# Mutating a nanobody against the acetolactate synthase small subunit

Target, the acetolactate synthase small subunit: MRHIISILVMNEFGVLSRVVGLFSGRGFNIESLNVAETTDPSVSRMTIVSGGDEKILEQITKQLNKLVPVIKVYDFTDEAHIERELAMVKVSATADNRAEILRIIDIFRAKVIDVSPASYTVEVTGDEDKLEAMLELLRPFGIKEIVRTGRIAMARSPKTARSARTRTKKKNTGG

Starting nanobody, numbered sequentially along its chain: EVQLVESGGGVVQPGGSLRLSCVASRIDVSKTAMAWYRQTPGNQRDWLATIVGERLPAYADSVKGRFTVSRDNAKNTVYLQMNSLRPEDTALYYCRDFNDDYWGQGTLVTVSS

Predicted structure:
């Protein structure tokens, strides 16, 4: 089962190694990892996507919480969250297929960020399904290279006034 | 803001057919990547089909040959034609604009004898 784990950590030497060590030491394959500072430059957020047994993940979470520099651990696997990844994709481009490649880029709201006689490099952001859908359409042209950030995630905000109308519908049916 | 409204769900016998509709507002369905998903209780939403511009649609193996996605640009609507329905197709069905995380309430399809 794939898990999305977000960890707030203090920036200090060795913290990344210790966190990653808890996952690898228990046989979890880290599929992606992203780390960056928060609005507080002394604090970073790590986002780890990994497959593995849920019970073993509970043990990892307990061990993470024992690390002094670890501030908080979030498990977004089955929680409402927002996720994004940025990818740069170099696709083979010829005179015969350039127009079709550009149409695909436009539909997915991607951007051409580099051009050569034989290729376009394309920047796209989105969740896994969006990126995979675009990659599947580009694959027949020939993907020369892909560079990905890995997924980042954050909790989805509490419902707005529009969401309150949805809850009001539930209250109306109950009243 | 973008709204996607699914409809056309209902109760149908095995082997039957239904056509689901997804009416979009504030986006042009012909200029975005649209997809259909379904969800059974306690499970994540499963991708079923994608339609991107004038290209041939893509389908999940579980529905290939039975489901057909199409689009009516004049009505700004995406359709899912579901044929040869099976009890395992019972689910809540959603449409999605890949450039957006908005999900509607969905439309319920129940396949039972």
């Amino acid at each position: 089962m794939r898990h999305i784990i977000s960890i707030l950590v203090m920036n200090e030497f060795g913290v990344l190694s210790r966190v990653v060590g808890l996952f690898s030491g228990r046989g979890f394959n880290i599929e992606s990892l992203n780390v960056a500072e928060t609005t507080d430059p002394s604090v970073s957020r790590m986002t780890i996507v990994s497959g593995g047994d849920e019970k073993i993940l509970e043990q990892i979470t307990k061990q993470l919480n024992k690390l002094v520099p670890v501030i908080k651990v979030y498990d977004f696997t089955d929680e409402a969250h927002i996720e994004r990844e940025l990818a740069m994709v170099k696709v083979s481009a010829t005179a015969d297929n350039r127009a079709e490649i550009l149409r695909i880029i436009d539909i997915f709201r991607a951007k051409v960020i580099d051009v050569s006689p034989a290729s376009y490099t394309v920047e796209v952001t989105g969740d896994e399904d969006k990126l995979e859908a675009m990659l599947e359409l580009l694959r027949p042209f020939g993907i020369k290279e892909i560079v990905r950030t890995g997924r980042i995630a954050m909790a989805r905000s509490p419902k707005t006034a529009r969401s309150a109308r949805t809850r009001t519908k539930k209250k109306n049916t109950g009243g | 803001e973008v709204q996607l409204v699914e409809s056309g769900g209902g109760v149908v016998q095995p082997g039957g057919s239904l056509r689901l509709s997804c009416v979009a507002s504030r986006i042009d369905v012909s200029k975005t990547a649209m997809a259909w998903y379904r969800q059974t209780p306690g499970n994540q939403r499963d991708w079923l089909a994608t339609i991107v511009g004038e290209r041939l649609p893509a389908y999940a193996d579980s529905v290939k040959g039975r489901f057909t996605v199409s689009r009516d640009n004049a009505k700004n609507t995406v359709y899912l034609q579901m044929n040869s329905l099976r009890p395992e197709d019972t689910a809540l069905y959603y449409c999605r604009d890949f450039n957006d995380d908005y999900w509607g309430q969905g439309t319920l399809v129940t396949v039972s004898s």

All structures and effects on binding described here are computational predictions, not measurements.

## Ala33 to Trp and Gly53 to Val

With Ala33 to Trp in CDR1 and Gly53 to Val in CDR2, the modelled interface deteriorated sharply. Ala33 had rested against the target's Phe108, while Gly53 had grazed its Ile107. The added bulk may have crowded this hydrophobic patch, but the variant could not be placed reliably. The starting design remained the parent.

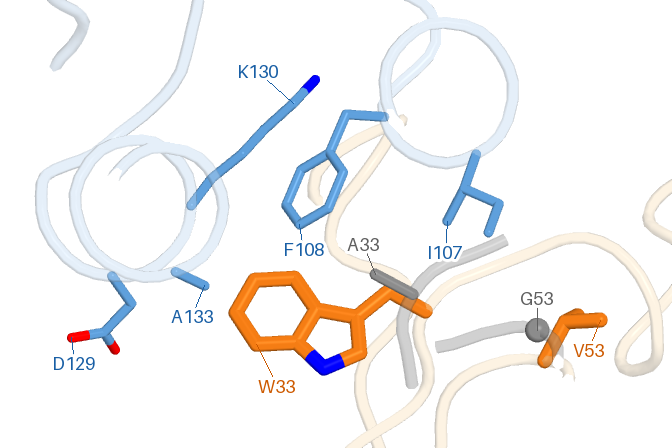
Ala33 to Trp and Gly53 to Val near target Ile107 and Phe108, with old side chains gray, new ones orange and target residues blue. These views use one predicted model apiece and draw its polar contacts as dashes; the text counts only contacts that most of the models share.

## Thr32 to Arg and Arg55 to Asn

Thr32 to Arg in CDR1, paired with Arg55 to Asn in CDR2, came out far behind in the prediction. Thr32 had only brushed target Ile107 and Arg109, whereas Arg55 had formed a salt bridge with target Glu100 and lain against Ile104 and Leu137. Short, polar asparagine is a poor stand-in for those contacts, though no dependable pose emerged to show the cause.

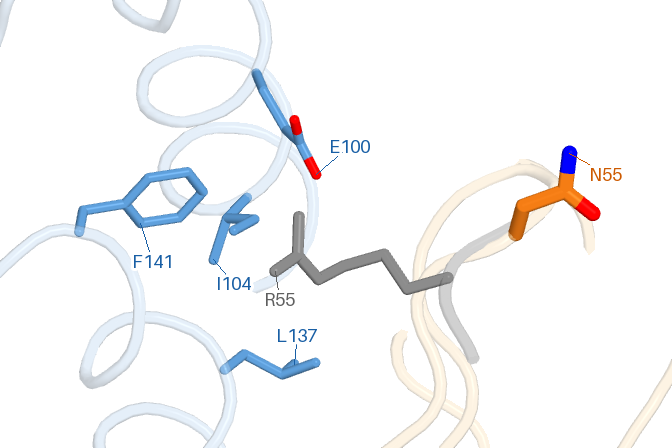
Arg55 to Asn beside target Glu100, Ile104 and Leu137.

## Arg55 to Tyr and Asp101 to Arg

Combining Arg55 to Tyr with Asp101 to Arg in CDR3 made the modelled interface much worse. The variant's position was uncertain. Asp101 had formed salt bridges with the target's Arg84 and Arg156, so reversing its charge plausibly introduced repulsion, while tyrosine could not keep the salt bridge to target Glu100.

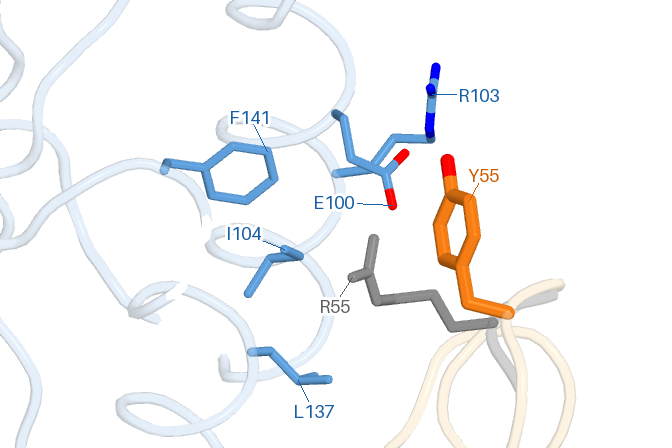
Arg55 to Tyr near target Glu100, Ile104 and Leu137, with the variant laid onto the parent's pose.

## Ala33 to Val and Phe98 to Glu

The variant carrying Ala33 to Val and, in CDR3, Phe98 to Glu fell far behind in the prediction. Phe98 had covered target Asp129, Lys130 and Ala133. Glutamate offers less nonpolar surface and might be repelled by Asp129, but no trustworthy complex was obtained, and valine beside target Phe108 could share the blame.

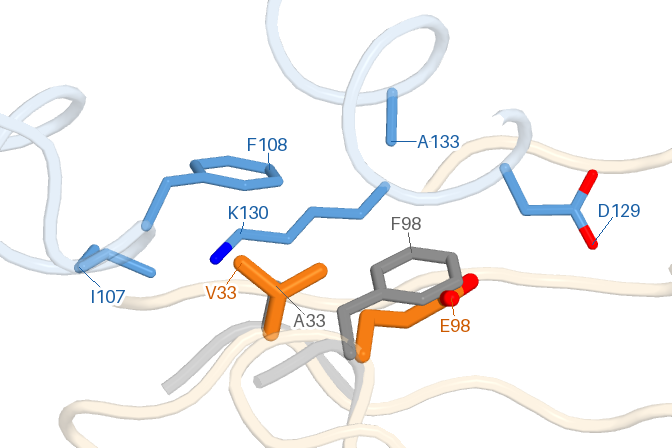
Phe98 to Glu and Ala33 to Val near target Phe108, Asp129 and Lys130, with the variant laid onto the parent's pose.

## Arg55 to Met and Arg96 to Tyr

A large deterioration of the modelled interface followed Arg55 to Met together with Arg96 to Tyr in CDR3. Arg96 had paired with the target's Asp127 and Asp129, and Arg55 with its Glu100. Neutral replacements cannot form these salt bridges, which may explain why the variant found no convincing pose.

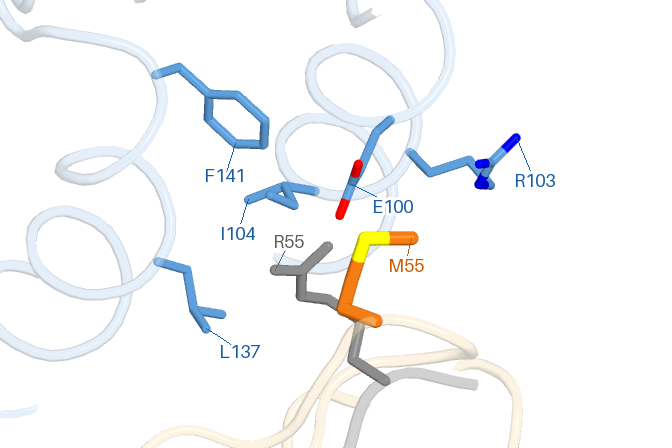
Arg55 to Met near target Glu100, Ile104 and Leu137.

## Ala33 to Ile and Gly53 to Trp

Ala33 to Ile with Gly53 to Trp came out behind in the prediction. Ile33 reached target Ile107 as well as Phe108, and Trp53 lay across Arg103, Ile104 and Ile107. However, the nanobody shifted. Its Asp100 gained a salt bridge to target Arg109, but its Lys31 lost a backbone hydrogen bond, and its Val52 and Arg55 lost some packing. The extra bulk seemed to displace existing contacts.

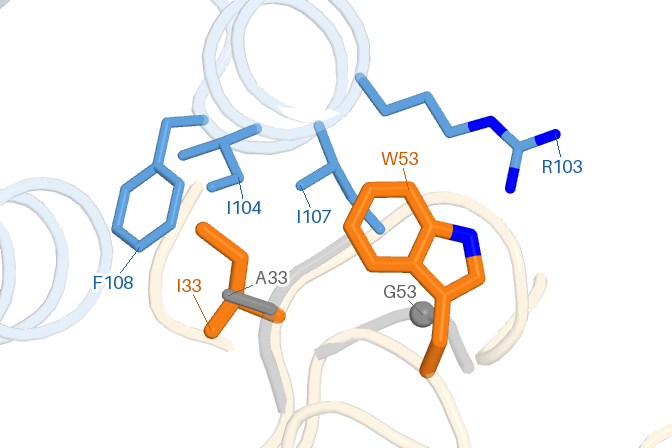
Gly53 to Trp and Ala33 to Ile against target Arg103, Ile104, Ile107 and Phe108.

## Gly53 to Pro and Arg55 to Ile

Gly53 to Pro plus Arg55 to Ile left the modelled interface essentially unchanged. Pro53 packed against target Ile107 and made a backbone hydrogen bond to Arg103. Ile55 kept the hydrophobic contacts with target Ile104 and Leu137 without the Glu100 salt bridge. In the shifted pose, binder Gln44 bonded to the backbone of target Thr77, while binder Arg96 let go of Asp129. Gains and losses apparently balanced, and the parent was retained.

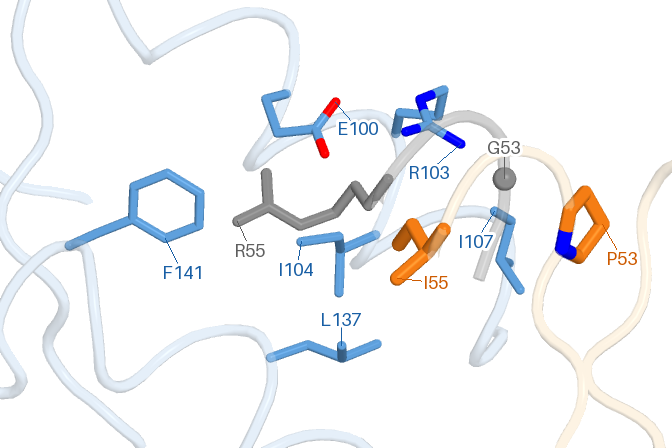
Arg55 to Ile and Gly53 to Pro near target Glu100, Arg103, Ile104 and Ile107.

## Thr32 to Val and Phe98 to Met

With Thr32 to Val and Phe98 to Met, the modelled interface improved, and this variant became the parent. Val32 remained peripheral, and Met98 covered the same target residues as phenylalanine: Asp129, Lys130 and Ala133. Binder Asn99 gained contact with target Phe108, although the Lys31 hydrogen bond and the bridge from Arg96 to target Asp129 disappeared. Flexible methionine may have fitted more comfortably, but the contacts alone did not explain the gain.

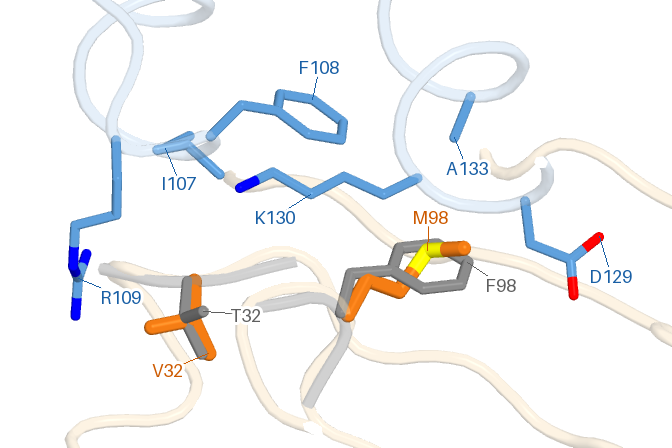
Phe98 to Met and Thr32 to Val near target Ile107, Arg109, Asp129, Lys130 and Ala133.

## Gly53 to Glu and Asp101 to Ser

The prediction put Gly53 to Glu with Asp101 to Ser behind the new parent. Glu53 touched target Ile107 and formed a salt bridge with Arg103, but also approached the like-charged Glu100. Ser101 reduced the salt bridge with target Arg84 to a hydrogen bond. Either the repulsion or the lost charge pair could have been responsible.

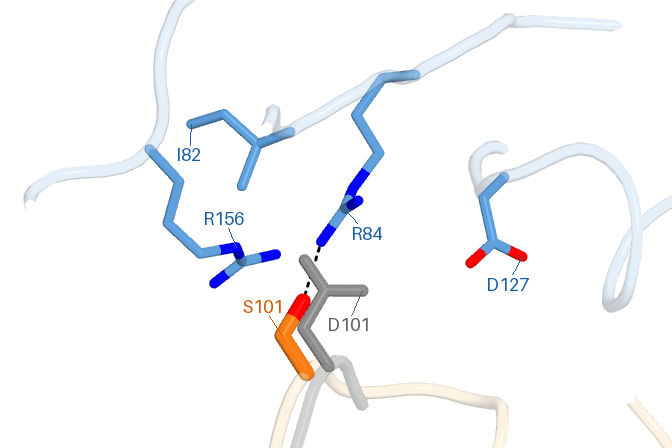
Asp101 to Ser beside target Arg84, Asp127 and Arg156.

## Ala33 to Pro and Ala58 to Val

Ala33 to Pro, together with Ala58 to Val in CDR2, came out ahead in the prediction and was carried forward. Pro33 touched target Ile107 in addition to Phe108, while position 58 had no stable target contact before or after. Isoleucine at 33 had reached the same pair, so any benefit of proline may have come from its compact, rigid ring.

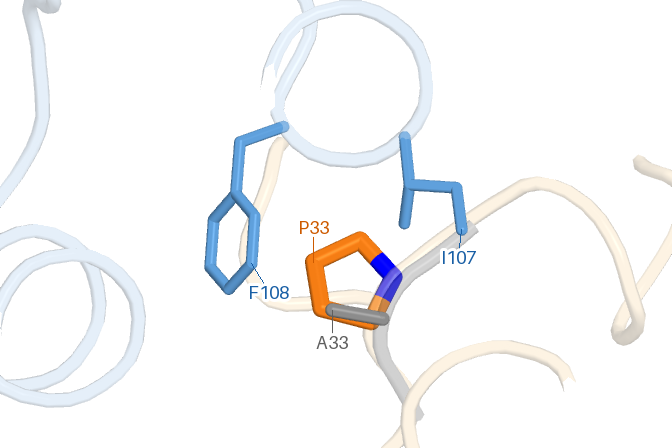
Ala33 to Pro against target Ile107 and Phe108.

## Pro33 to Val and Met98 to Leu

The modelled interface deteriorated with Pro33 to Val and Met98 to Leu. Val33 still met target Ile107 and Phe108, but lacked proline's backbone constraint. Shorter, branched Leu98 kept target Asp129 and Lys130 while losing Ala133, suggesting that reach mattered here.

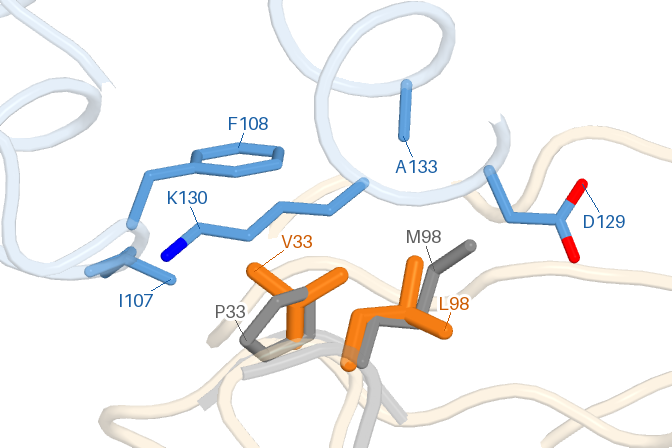
Met98 to Leu and Pro33 to Val near target Ile107, Phe108, Lys130 and Ala133.

## Pro33 to Ala and Met98 to Phe

Restoring the starting residues through Pro33 to Ala and Met98 to Phe put the variant behind in the prediction. The pose moved, and Ala33 no longer reached target Ile107, while Phe98 had the same partners as methionine. Since binder Val32 and Val58 were still present, at least one of Pro33 and Met98 was evidently contributing.

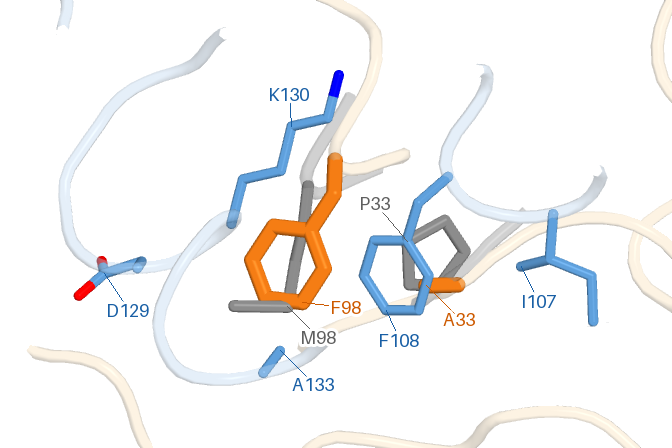
Met98 to Phe and Pro33 to Ala near target Ile107, Phe108, Asp129 and Ala133.

## Gly53 to Tyr and Arg96 to Ser

Gly53 to Tyr with Arg96 to Ser made the modelled interface deteriorate severely. No reliable pose was found. Serine could not replace the salt bridge from Arg96 to target Asp127, and tyrosine added a large ring where glycine had only skimmed target Ile107. Both were plausible costs.

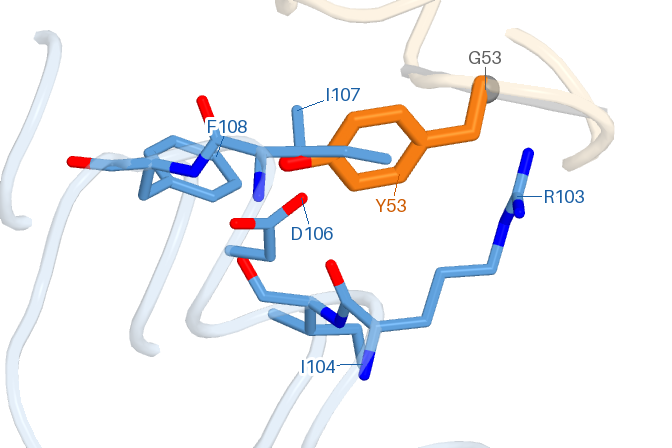
Gly53 to Tyr near target Arg103, Ile104 and Ile107, with the variant laid onto the parent's pose.

## Gly53 to Ser and Met98 to Phe

The variant with Gly53 to Ser and Met98 to Phe trailed the parent in the prediction. Ser53 made no lasting target contact, and Phe98 again covered target Asp129, Lys130 and Ala133. The nanobody shifted, drawing its Arg55 off target Ile104 and Leu137, and that lost packing may have been the cost.

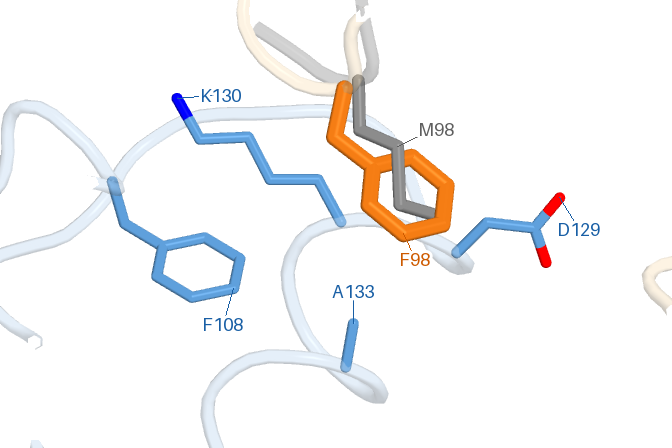
Met98 to Phe beside target Asp129, Lys130 and Ala133.

## Arg55 to Leu and Asn99 to Glu

Arg55 to Leu, combined with Asn99 to Glu in CDR3, came out far behind in the prediction. Leu55 preserved packing but not the salt bridge to target Glu100. Glu99 paired with target Lys130, yet gave up contact with Phe108 and the hydrogen bond to the Ile107 backbone, which asparagine's amide can donate and a carboxylate cannot. Binder Asp101 also lost target Arg84. New contacts from binder Thr50, Val58 and Asp100 apparently failed to compensate.

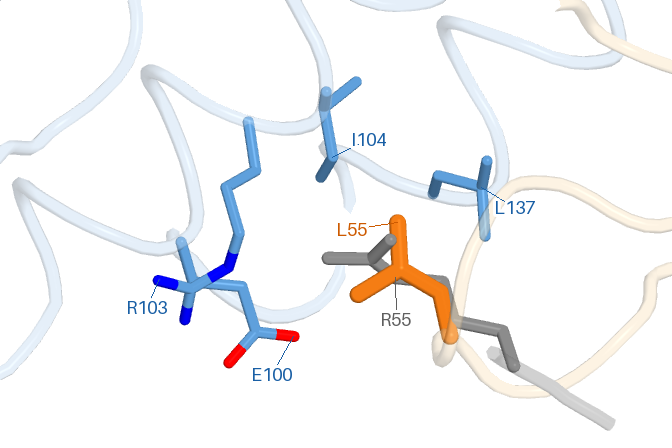
Arg55 to Leu near target Glu100, Ile104 and Leu137.

## Gly53 to Ser and Pro57 to Lys

Gly53 to Ser with Pro57 to Lys, both in CDR2, improved the modelled interface and gave a new parent. Ser53 had no steady partner, and Lys57 only grazed target Leu137. As the pose shifted, however, binder Leu56 settled on target Glu100 and Ile104, and binder Thr50 met Ala133. Arg55 left target Ile104 and Leu137, as in the earlier Ser53 variant, but this time a neighbor stepped in. Removing proline may have freed the loop to repack.

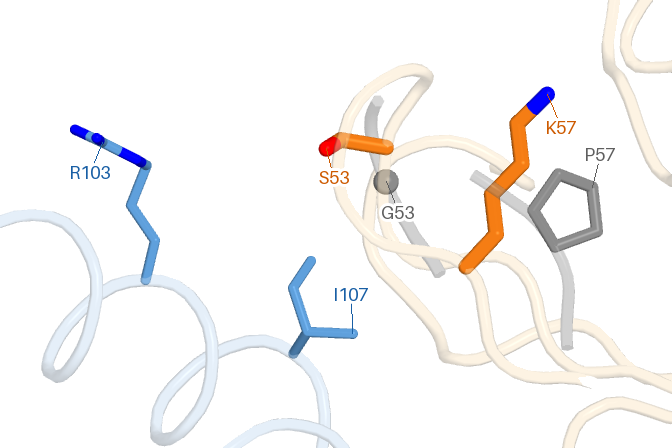
Gly53 to Ser and Pro57 to Lys, shown with target Arg103 and Ile107.

## Asp101 to Thr and Tyr102 to Gln

After Asp101 to Thr and Tyr102 to Gln in CDR3, the modelled interface deteriorated greatly. Thr101 lost the salt bridges to target Arg84 and Arg156, while neither residue at 102 held a target contact. The nanobody moved, and its Tyr37, Gln44 and Thr50 lost interactions, although its Trp47 and Arg96 gained others. The missing negative charge was the likeliest cause.

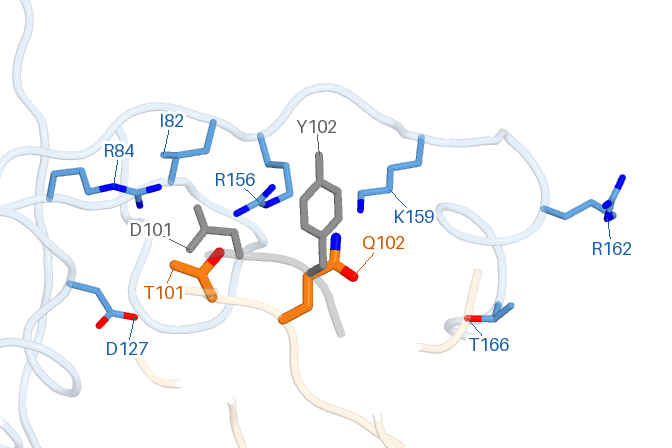
Asp101 to Thr and Tyr102 to Gln, shown with target Arg84, Asp127 and Arg156.

## Val52 to Thr and Val58 to Phe

Val52 to Thr and Val58 to Phe, both in CDR2, finished far behind in the prediction. Polar Thr52 kept target Ile107 but lost Phe108 and Leu137. Val58 had by now come to rest on target Ala133, Glu136 and Leu137, whereas the larger Phe58 met Ile107 and Leu137. The pose shifted and binder Thr50 and Leu56 lost packing, suggesting that the hydrophobic cluster had been disrupted.

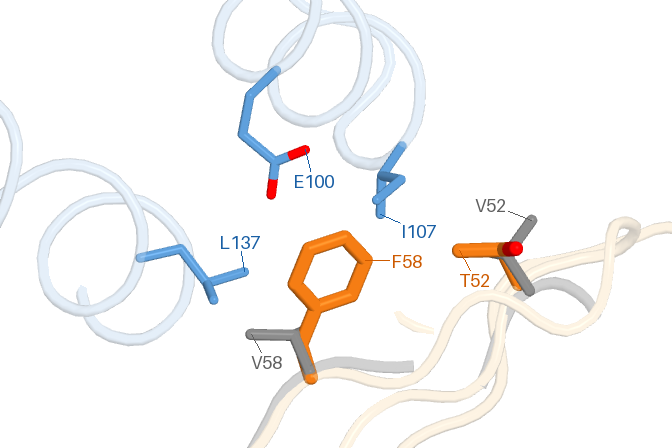
Val58 to Phe and Val52 to Thr near target Ile107 and Leu137, with the parent laid onto the new pose.

## The resulting nanobody

The best design carried Thr32 to Val, Ala33 to Pro, Gly53 to Ser, Pro57 to Lys, Ala58 to Val and Phe98 to Met. It came out far ahead of the start in the prediction, with a confidently modelled interface.

Final sequence: EVQLVESGGGVVQPGGSLRLSCVASRIDVSKVPMAWYRQTPGNQRDWLATIVSERLKVYADSVKGRFTVSRDNAKNTVYLQMNSLRPEDTALYYCRDMNDDYWGQGTLVTVSS

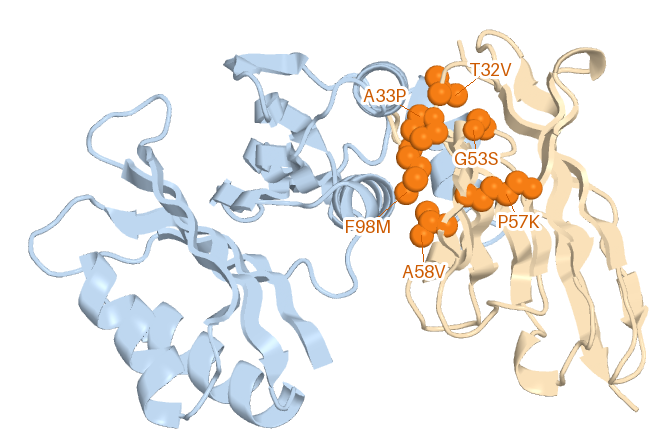
The final complex, with the target pale blue, the binder pale orange and side chains that differ from the start as orange spheres.

## What this target wants from a binder

Because mutations came in pairs, individual preferences are inferences. The predictions favor modestly sized nonpolar side chains on the target's helical patch of Ile104, Ile107, Phe108, Ala133 and Leu137, supplied by binder Pro33, Val52, Leu56 and Val58. They also favor flexible Met98 across target Asp129, Lys130 and Ala133.

Around this patch, they favor matched polar groups: binder Arg96 against target Asp127, Asp101 against target Arg84 and Arg156, and Asn99 bonding to target Lys130 and the Ile107 backbone. Framework Tyr37 and Gln44 added hydrogen bonds to target Asp129 and the Thr77 backbone, though neither was mutated. The salt bridge from binder Arg55 appeared dispensable and was absent from the final model.

The predictions discourage removing the charge at binder position 96 or 101, placing glutamate at 98 or 99, adding aromatic bulk at 33, 53 or 58, and making 52 polar. New contacts tended not to pay when established ones were lost along the way.